# Designing a minibinder for a TraR/DksA zinc finger protein

The target is a TraR/DksA C4-type zinc finger protein from Actinomycetota.

Target sequence: MTPAAEDIATSLEDKRVKLEAELALMSAPPESAGGISFGKRVGEGTSMAIERIEQVALHDDMQVLLKDVERALAKLDEGTYGECDVCGAEIPPERLEILPWAVLCVRDAAKK

Starting binder: QSLAEMVRKVLKMPEKFKEIAKEYGLDFLVRAVELALNPEYDEEKKFEKLSRIAGMFPKQFRFVIRKLNQ

A model of the two together, with the target as the first chain:
Amino acid sequence: MTPAAEDIATSLEDKRVKLEAELALMSAPPESAGGISFGKRVGEGTSMAIERIEQVALHDDMQVLLKDVERALAKLDEGTYGECDVCGAEIPPERLEILPWAVLCVRDAAKK
Amino acid sequence: QSLAEMVRKVLKMPEKFKEIAKEYGLDFLVRAVELALNPEYDEEKKFEKLSRIAGMFPKQFRFVIRKLNQ
Repeated sequence: MTPAAEDIATSLEDKRVKLEAELALMSAPPESAGGISFGKRVGEGTSMAIERIEQVALHDDMQVLLKDVERALAKLDEGTYGECDVCGAEIPPERLEILPWAVLCVRDAAKK
Repeated sequence: QSLAEMVRKVLKMPEKFKEIAKEYGLDFLVRAVELALNPEYDEEKKFEKLSRIAGMFPKQFRFVIRKLNQ
């Protein structure tokens, strides 16, 4: 087993834990941790609503990332890490360096 | 380059940061930065949001900052 493969798995596990923690915070009911409180003025209420919309969009994006991280970990176990899930081509190593959770080559990633 | 300096760089050149991030396939980072730079946020809020993004994706954020400094 290569040190690079162990480093990749450790990095992906760390990312999974961080993403899960962040998603849990974003999914928590607001009544305790910043619940719906009436701001002191209209502008403050608008700012809170905008932050909520931001959190929903970010939550969706992080769910997609989490699925990719989990798939990449499964591919390490299967021995297919670094192969595009759609076409089977080698995912460029420089892409995997920046995006360790990449599961698609550039071409197939662009179709999504 | 400290996290605060990198965040200030993004605040100064947000479109160039996003352009580079998109070039390297970091679309999640582009969207995260766009959300953090909402015009309704004051500068303190933007700084806070960007700092959180940098903490969540430190390697990717630092990579784009390095390209931006070139």

Every structure and outcome here is a computed prediction, and none comes from an assay.

## Step 1: L35→N/F57→W

Binder L35 rests against target E54, A57 and L58, and binder F57 against target K15, L65 and W101. Do these substitutions tighten or loosen binding?

Result: They are predicted to loosen it, so the start remains our working design. Tryptophan adds target L19, but asparagine keeps only target E54, and binder K49 loses its salt bridge to target E51. Shrinking the greasy contact at 35 may outweigh the larger ring.

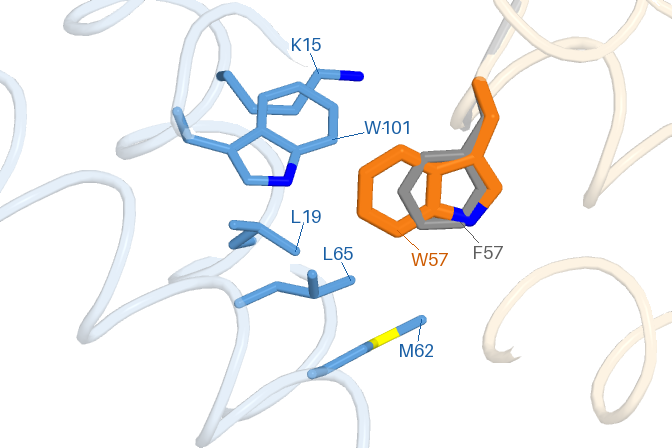
F57→W near target K15, L19, L65 and W101, with the old side chain gray, the new one orange and target residues blue. Throughout, dashed lines are the polar contacts of just the one model drawn; some don't hold up in repeat predictions, and the text doesn't count them.

## Step 2: F57→Y/Q60→K/V64→I

Binder F57 lies against target K15, L65 and W101, while binder Q60 hydrogen-bonds to the backbone of target I98. Binder V64 has no steady partner. Gain, loss or wash?

Result: A large predicted loss. The complex cannot be placed reliably, so contacts offer no explanation.

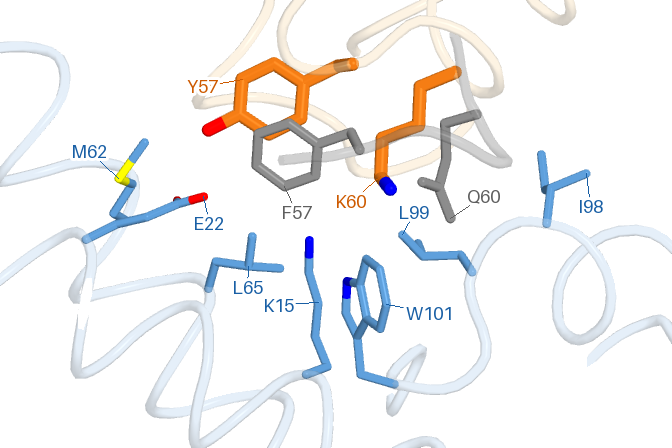
F57→Y and Q60→K near target K15, L65, I98 and W101.

## Step 3: L26→N/F28→Y/G55→V

Binder L26 touches target I98 and L99, binder F28 touches target L65, L99 and W101, and binder G55 grazes target K18. Should we worry, or not?

Result: Yes, binding is predicted to worsen. Asparagine gives up target I98, tyrosine shifts to target D61, M62 and L65, and valine finds no lasting partner. Added polarity probably suits this hydrophobic patch poorly.

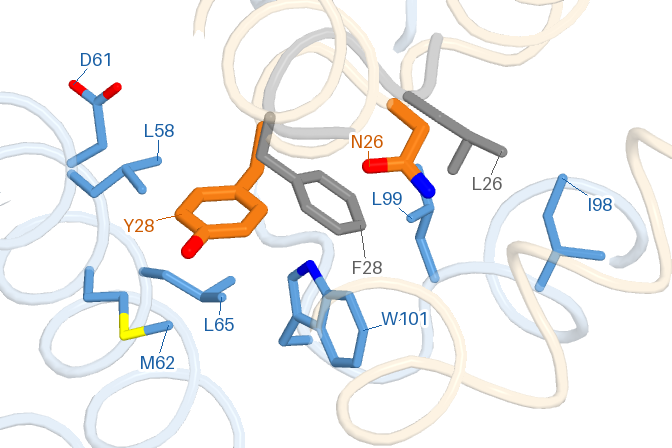
F28→Y and L26→N near target D61, L65, I98 and L99.

## Step 4: G25→Y/M56→L

Binder G25, in a loop, brushes target L99. Binder M56 lies against target E22 and M62, its backbone hydrogen-bonded to target K15. Which way does binding move?

Result: Upward in the prediction, and this becomes the working design. Tyrosine reaches target V106, while leucine keeps the backbone bond and meets target K18 and E22. The ring plausibly buries surface that glycine cannot, though either substitution could be responsible.

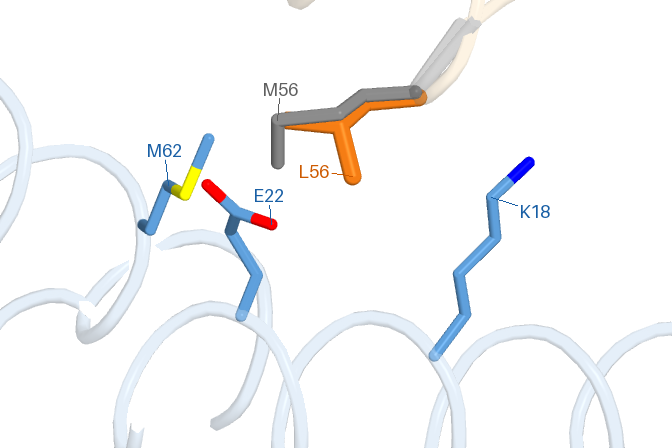
M56→L beside target K18, E22 and M62.

## Step 5: V30→A/E40→K

Binder V30 makes no lasting contact, and binder E40 leans on target I50. Does the association strengthen or weaken?

Result: Neither, the prediction says, so we keep the working design. Lysine still leans on target I50, suggesting that this contact uses the side chain's carbon stem more than its charge.

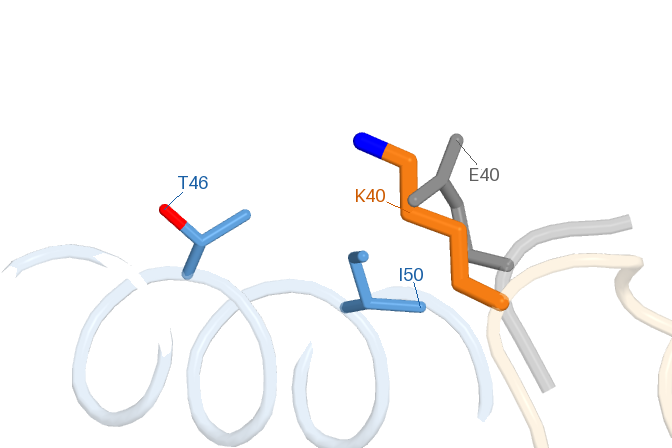
E40→K beside target T46 and I50.

## Step 6: M13→E/K18→L/K46→R

None of these binder residues steadily touches the target. What does replacing them do to affinity?

Result: It raises predicted affinity, and we carry the substitutions forward. The new residues also stay off the target, although binder L26 regains target L99, a contact lost in step 4. Any benefit is presumably indirect.

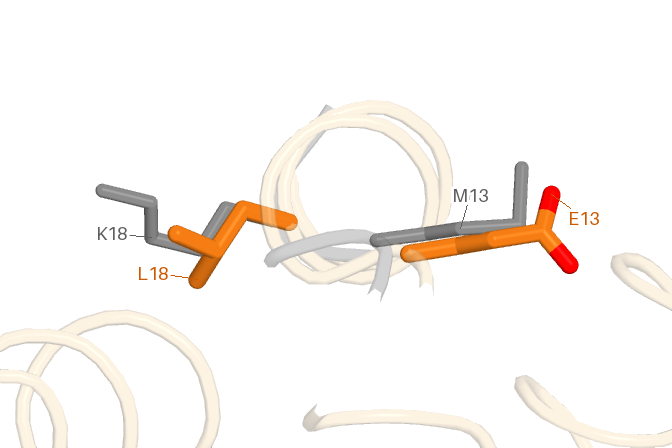
M13→E and K18→L, with no target residue near enough to draw.

## Step 7: L26→M/R31→L/Y41→K

Binder L26 touches target I98 and L99, and binder R31 forms a salt bridge with target D61. Binder Y41 covers target I50, E51 and E54, hydrogen-bonding to the last. Tighter or looser?

Result: Looser, as modelled. Methionine keeps only target I98, leucine cannot form the salt bridge, and lysine leaves the interface despite the nearby acids. These losses may add up.

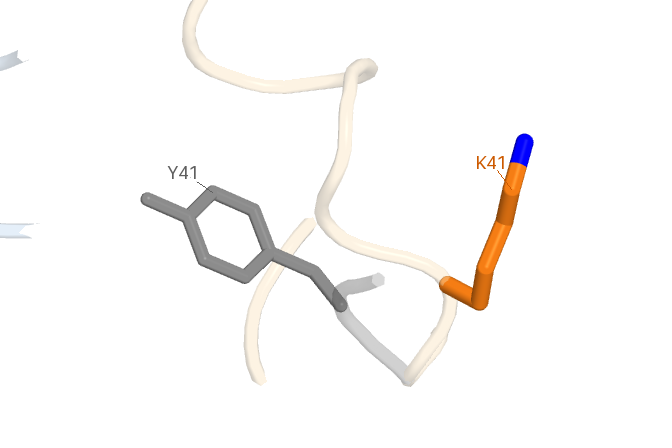
Y41→K, with the old binder laid onto the new pose and no target residue near enough to draw.

## Step 8: F28→L/Y41→L/R52→H

Binder F28 now contacts target L58, D61, M62 and L65. Binder Y41 covers target I50, E51 and E54, and binder R52 skims target E22. Is this a gain, a loss or a wash?

Result: A large computed loss. Histidine hydrogen-bonds to target E22, but L28 retains only target D61 and L65, and L41 disengages. Binder K45 and K49 also lose packing against target E51, so disruption of that acidic region may contribute.

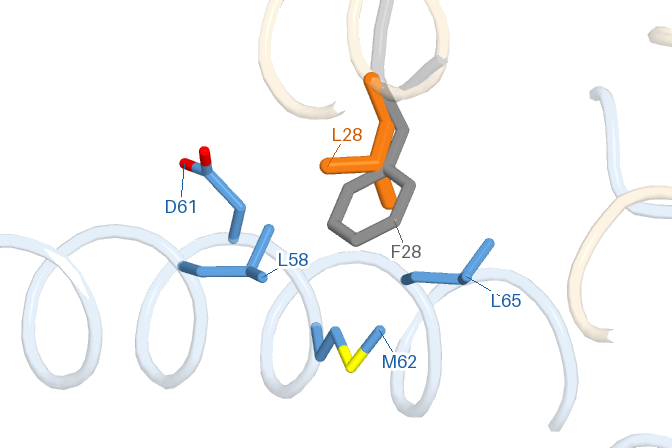
F28→L among target L58, D61, M62 and L65.

## Step 9: A32→M/E40→M/F57→Y

Binder A32 grazes target L58, binder E40 touches target I50, and binder F57 meets target K15, L65 and W101. Is there cause for concern?

Result: Yes, predicted binding falls. The methionines add no partners, and tyrosine hydrogen-bonds to target K15 but leaves target L65. The new bond may not repay the lost hydrophobic packing.

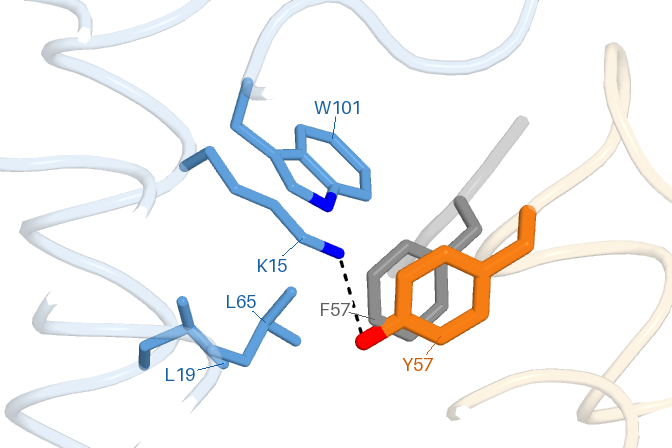
F57→Y near target K15, L19, L65 and W101.

## Step 10: Y41→W/R52→M/Q60→P

Binder Y41 spans target I50, E51 and E54, and binder R52 skims target E22. Binder Q60 bonds to the target I98 backbone and touches target W101. In which direction does binding go?

Result: Sharply downward in the prediction. Tryptophan retains only target E54, methionine reaches target M26, and proline touches target L99 without the hydrogen bond. Proline may also distort its helix.

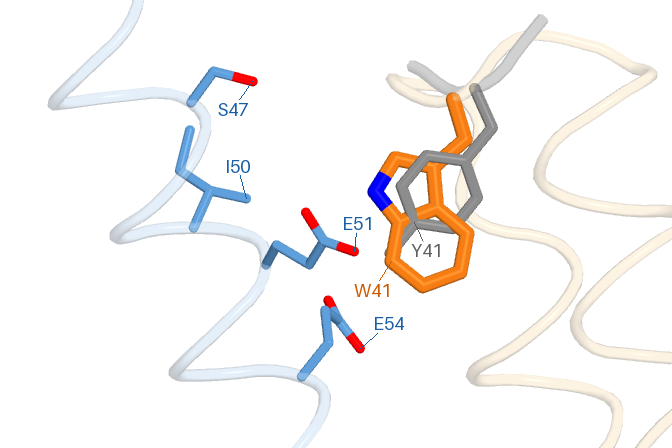
Y41→W near target S47, I50, E51 and E54.

## Step 11: Y25→D/N38→Y/Y41→N

Binder Y25 rests on target V106. Binder N38 and Y41 both hydrogen-bond to target E54, with Y41 also covering target I50 and E51. Stronger or weaker?

Result: Weaker, by prediction, and the pose shifts. Aspartate forms a salt bridge with target R95, but positions 38 and 41 lose their hold. The new charge pair apparently cannot make up for the lost contacts.

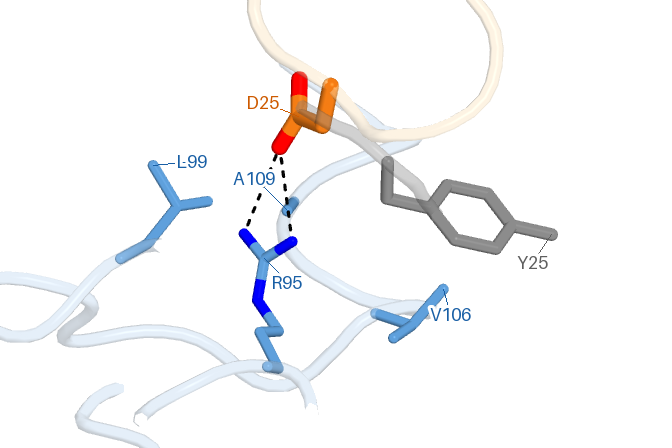
Y25→D near target R95, L99, V106 and A109.

## Step 12: F28→Y/L35→I/L56→E

Binder F28 contacts target L58, D61, M62 and L65, and binder L35 contacts target E54 and L58. Binder L56 touches target E22 and bonds through its backbone to target K15. What happens to affinity?

Result: Predicted affinity drops steeply. Tyrosine and isoleucine keep their partners, but glutamate loses the backbone bond and sits near target E22. Repulsion between like charges is a likely contributor.

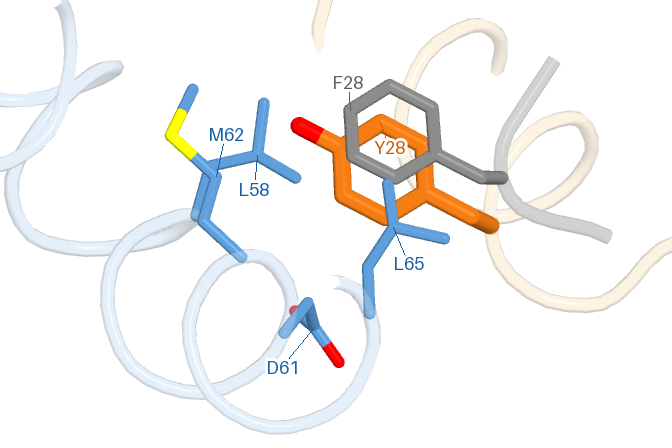
F28→Y among target L58, D61, M62 and L65.

## Step 13: L26→I/A32→N/E34→K

Binder L26 touches target I98 and L99, binder A32 grazes target L58, and binder E34 has no steady partner. Does the binder hold more tightly or more loosely?

Result: More tightly, as computed, giving a new working design. Asparagine packs against target L58 and hydrogen-bonds to target D61. Isoleucine keeps target I98, lysine stays clear, and binder F28 moves back to target L99 and W101. The added hydrogen bond is a plausible cause, though it is not tested alone.

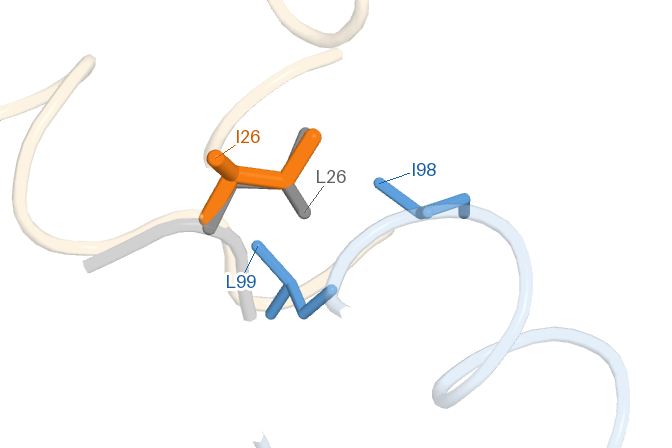
L26→I beside target I98 and L99.

## Step 14: F28→L/A36→V/R52→M

Binder F28 meets target D61, L65, L99 and W101. Binder A36 brushes target E54, and binder R52 now hydrogen-bonds to target Q55. Gain, loss or wash?

Result: A predicted wash, and the working design stays. Leucine keeps all but target L99, valine meets target E54, and methionine meets target L58. Since F28→L and R52→M each appeared in a large loss earlier, their effects likely depend on the accompanying residues.

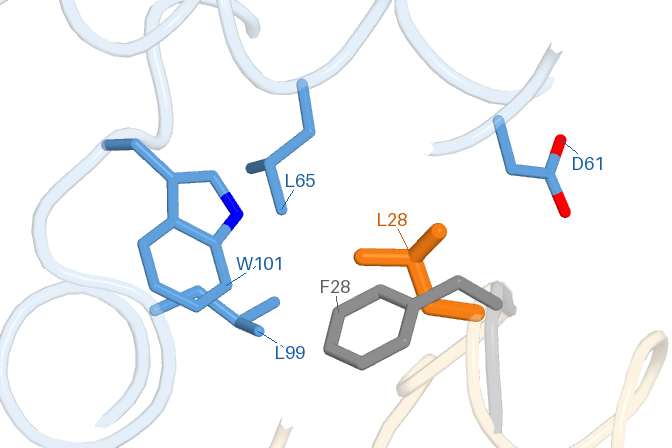
F28→L near target D61, L65, L99 and W101.

## Step 15: Y41→W/Q60→E

Binder Y41 touches target I50 and E51 and hydrogen-bonds to target E54. Binder Q60 touches target W101 and bonds to the target I98 backbone. Need we worry?

Result: Yes, predicted binding worsens greatly. Tryptophan preserves the tyrosine's contacts, but glutamate loses the backbone bond, and binder L56 and F57 release target K15. A carboxylate cannot donate a hydrogen bond and may be costly beside this hydrophobic patch.

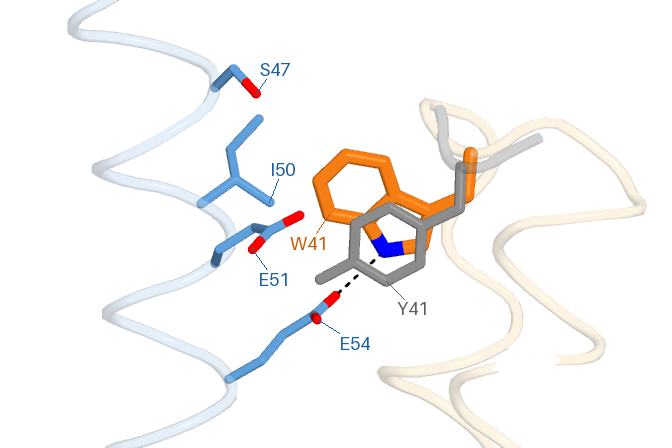
Y41→W beside target S47, I50, E51 and E54.

## Step 16: Y24→K/K59→Q

Binder Y24 lies against target I98, and binder K59 only brushes target S11. Where does binding go?

Result: It stays about flat in the prediction, so neither substitution is kept. Lysine trades the packing for a salt bridge to target E94, perhaps an even exchange, and glutamine has no steady partner.

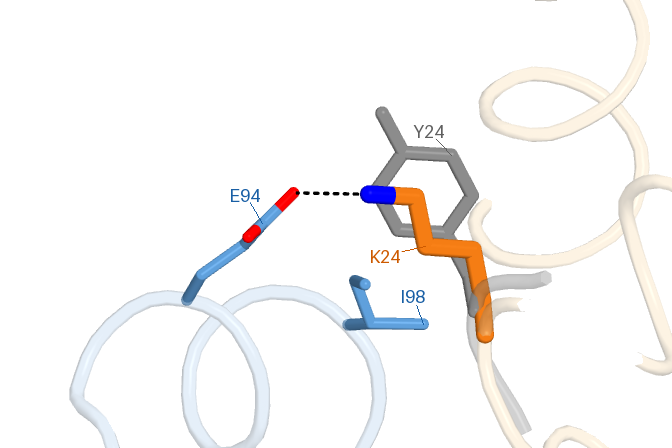
Y24→K near target E94 and I98.

## Step 17: Y41→Q/Q60→F

Binder Y41 still engages target I50, E51 and E54, and binder Q60 still engages target W101 and the target I98 backbone. Does this pair strengthen or weaken the association?

Result: Neither, as modelled, and the working design stands. Glutamine just grazes target E51 and E54, while phenylalanine packs against target I98 and binder Y25 reaches target A109 and A110. New hydrophobic contact may offset the lost hydrogen bonds, so neither original residue looks indispensable.

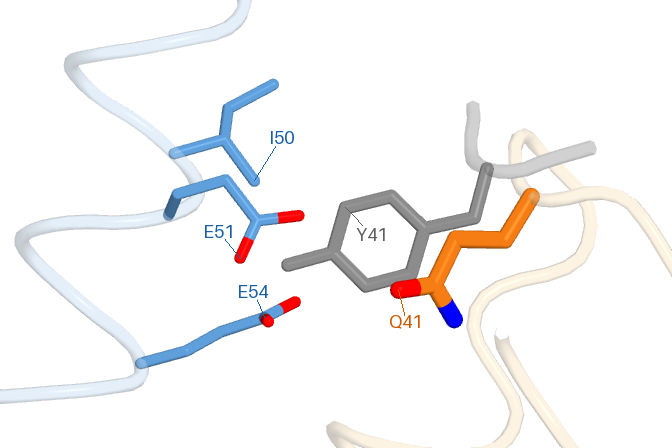
Y41→Q near target I50, E51 and E54.

## The final design

The best design comes from step 13 and also carries the substitutions of steps 4 and 6. It is predicted to bind far better than the start, with a confidently modelled interface.

Final binder: QSLAEMVRKVLKEPEKFLEIAKEYYIDFLVRNVKLALNPEYDEEKRFEKLSRIAGLFPKQFRFVIRKLNQ

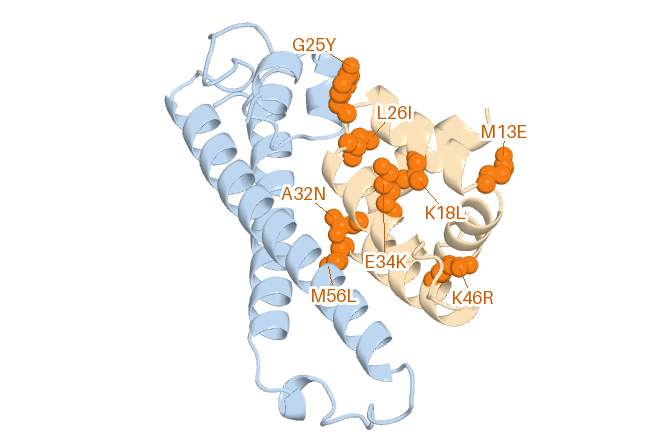
The final complex, with the target pale blue, the binder pale orange and side chains that differ from the start as orange spheres.

## What does this target want?

The predictions favor hydrophobic cover for target L65, I98, L99, W101 and V106. The binder supplies it with tyrosine at 25, isoleucine at 26, and phenylalanine at 28, 57 and 63. Leucine can serve at 28 in some settings. Binder Q60 adds a hydrogen bond to the target backbone, though phenylalanine is tolerated there alongside Y41→Q.

Along the target's acidic helix, they favor positive charges and hydrogen-bond donors. Binder R31 and N32 engage target D61, while binder Y41, K45 and K49 engage target E51 and E54. Leucines at binder 35 and 56 provide packing nearby.

They disfavor designs with an acid at binder 56, a charge or proline at 60, tyrosine at 28 or 57, or tryptophan at 41 or 57. Every substitution is tested in company, so these preferences remain inferences.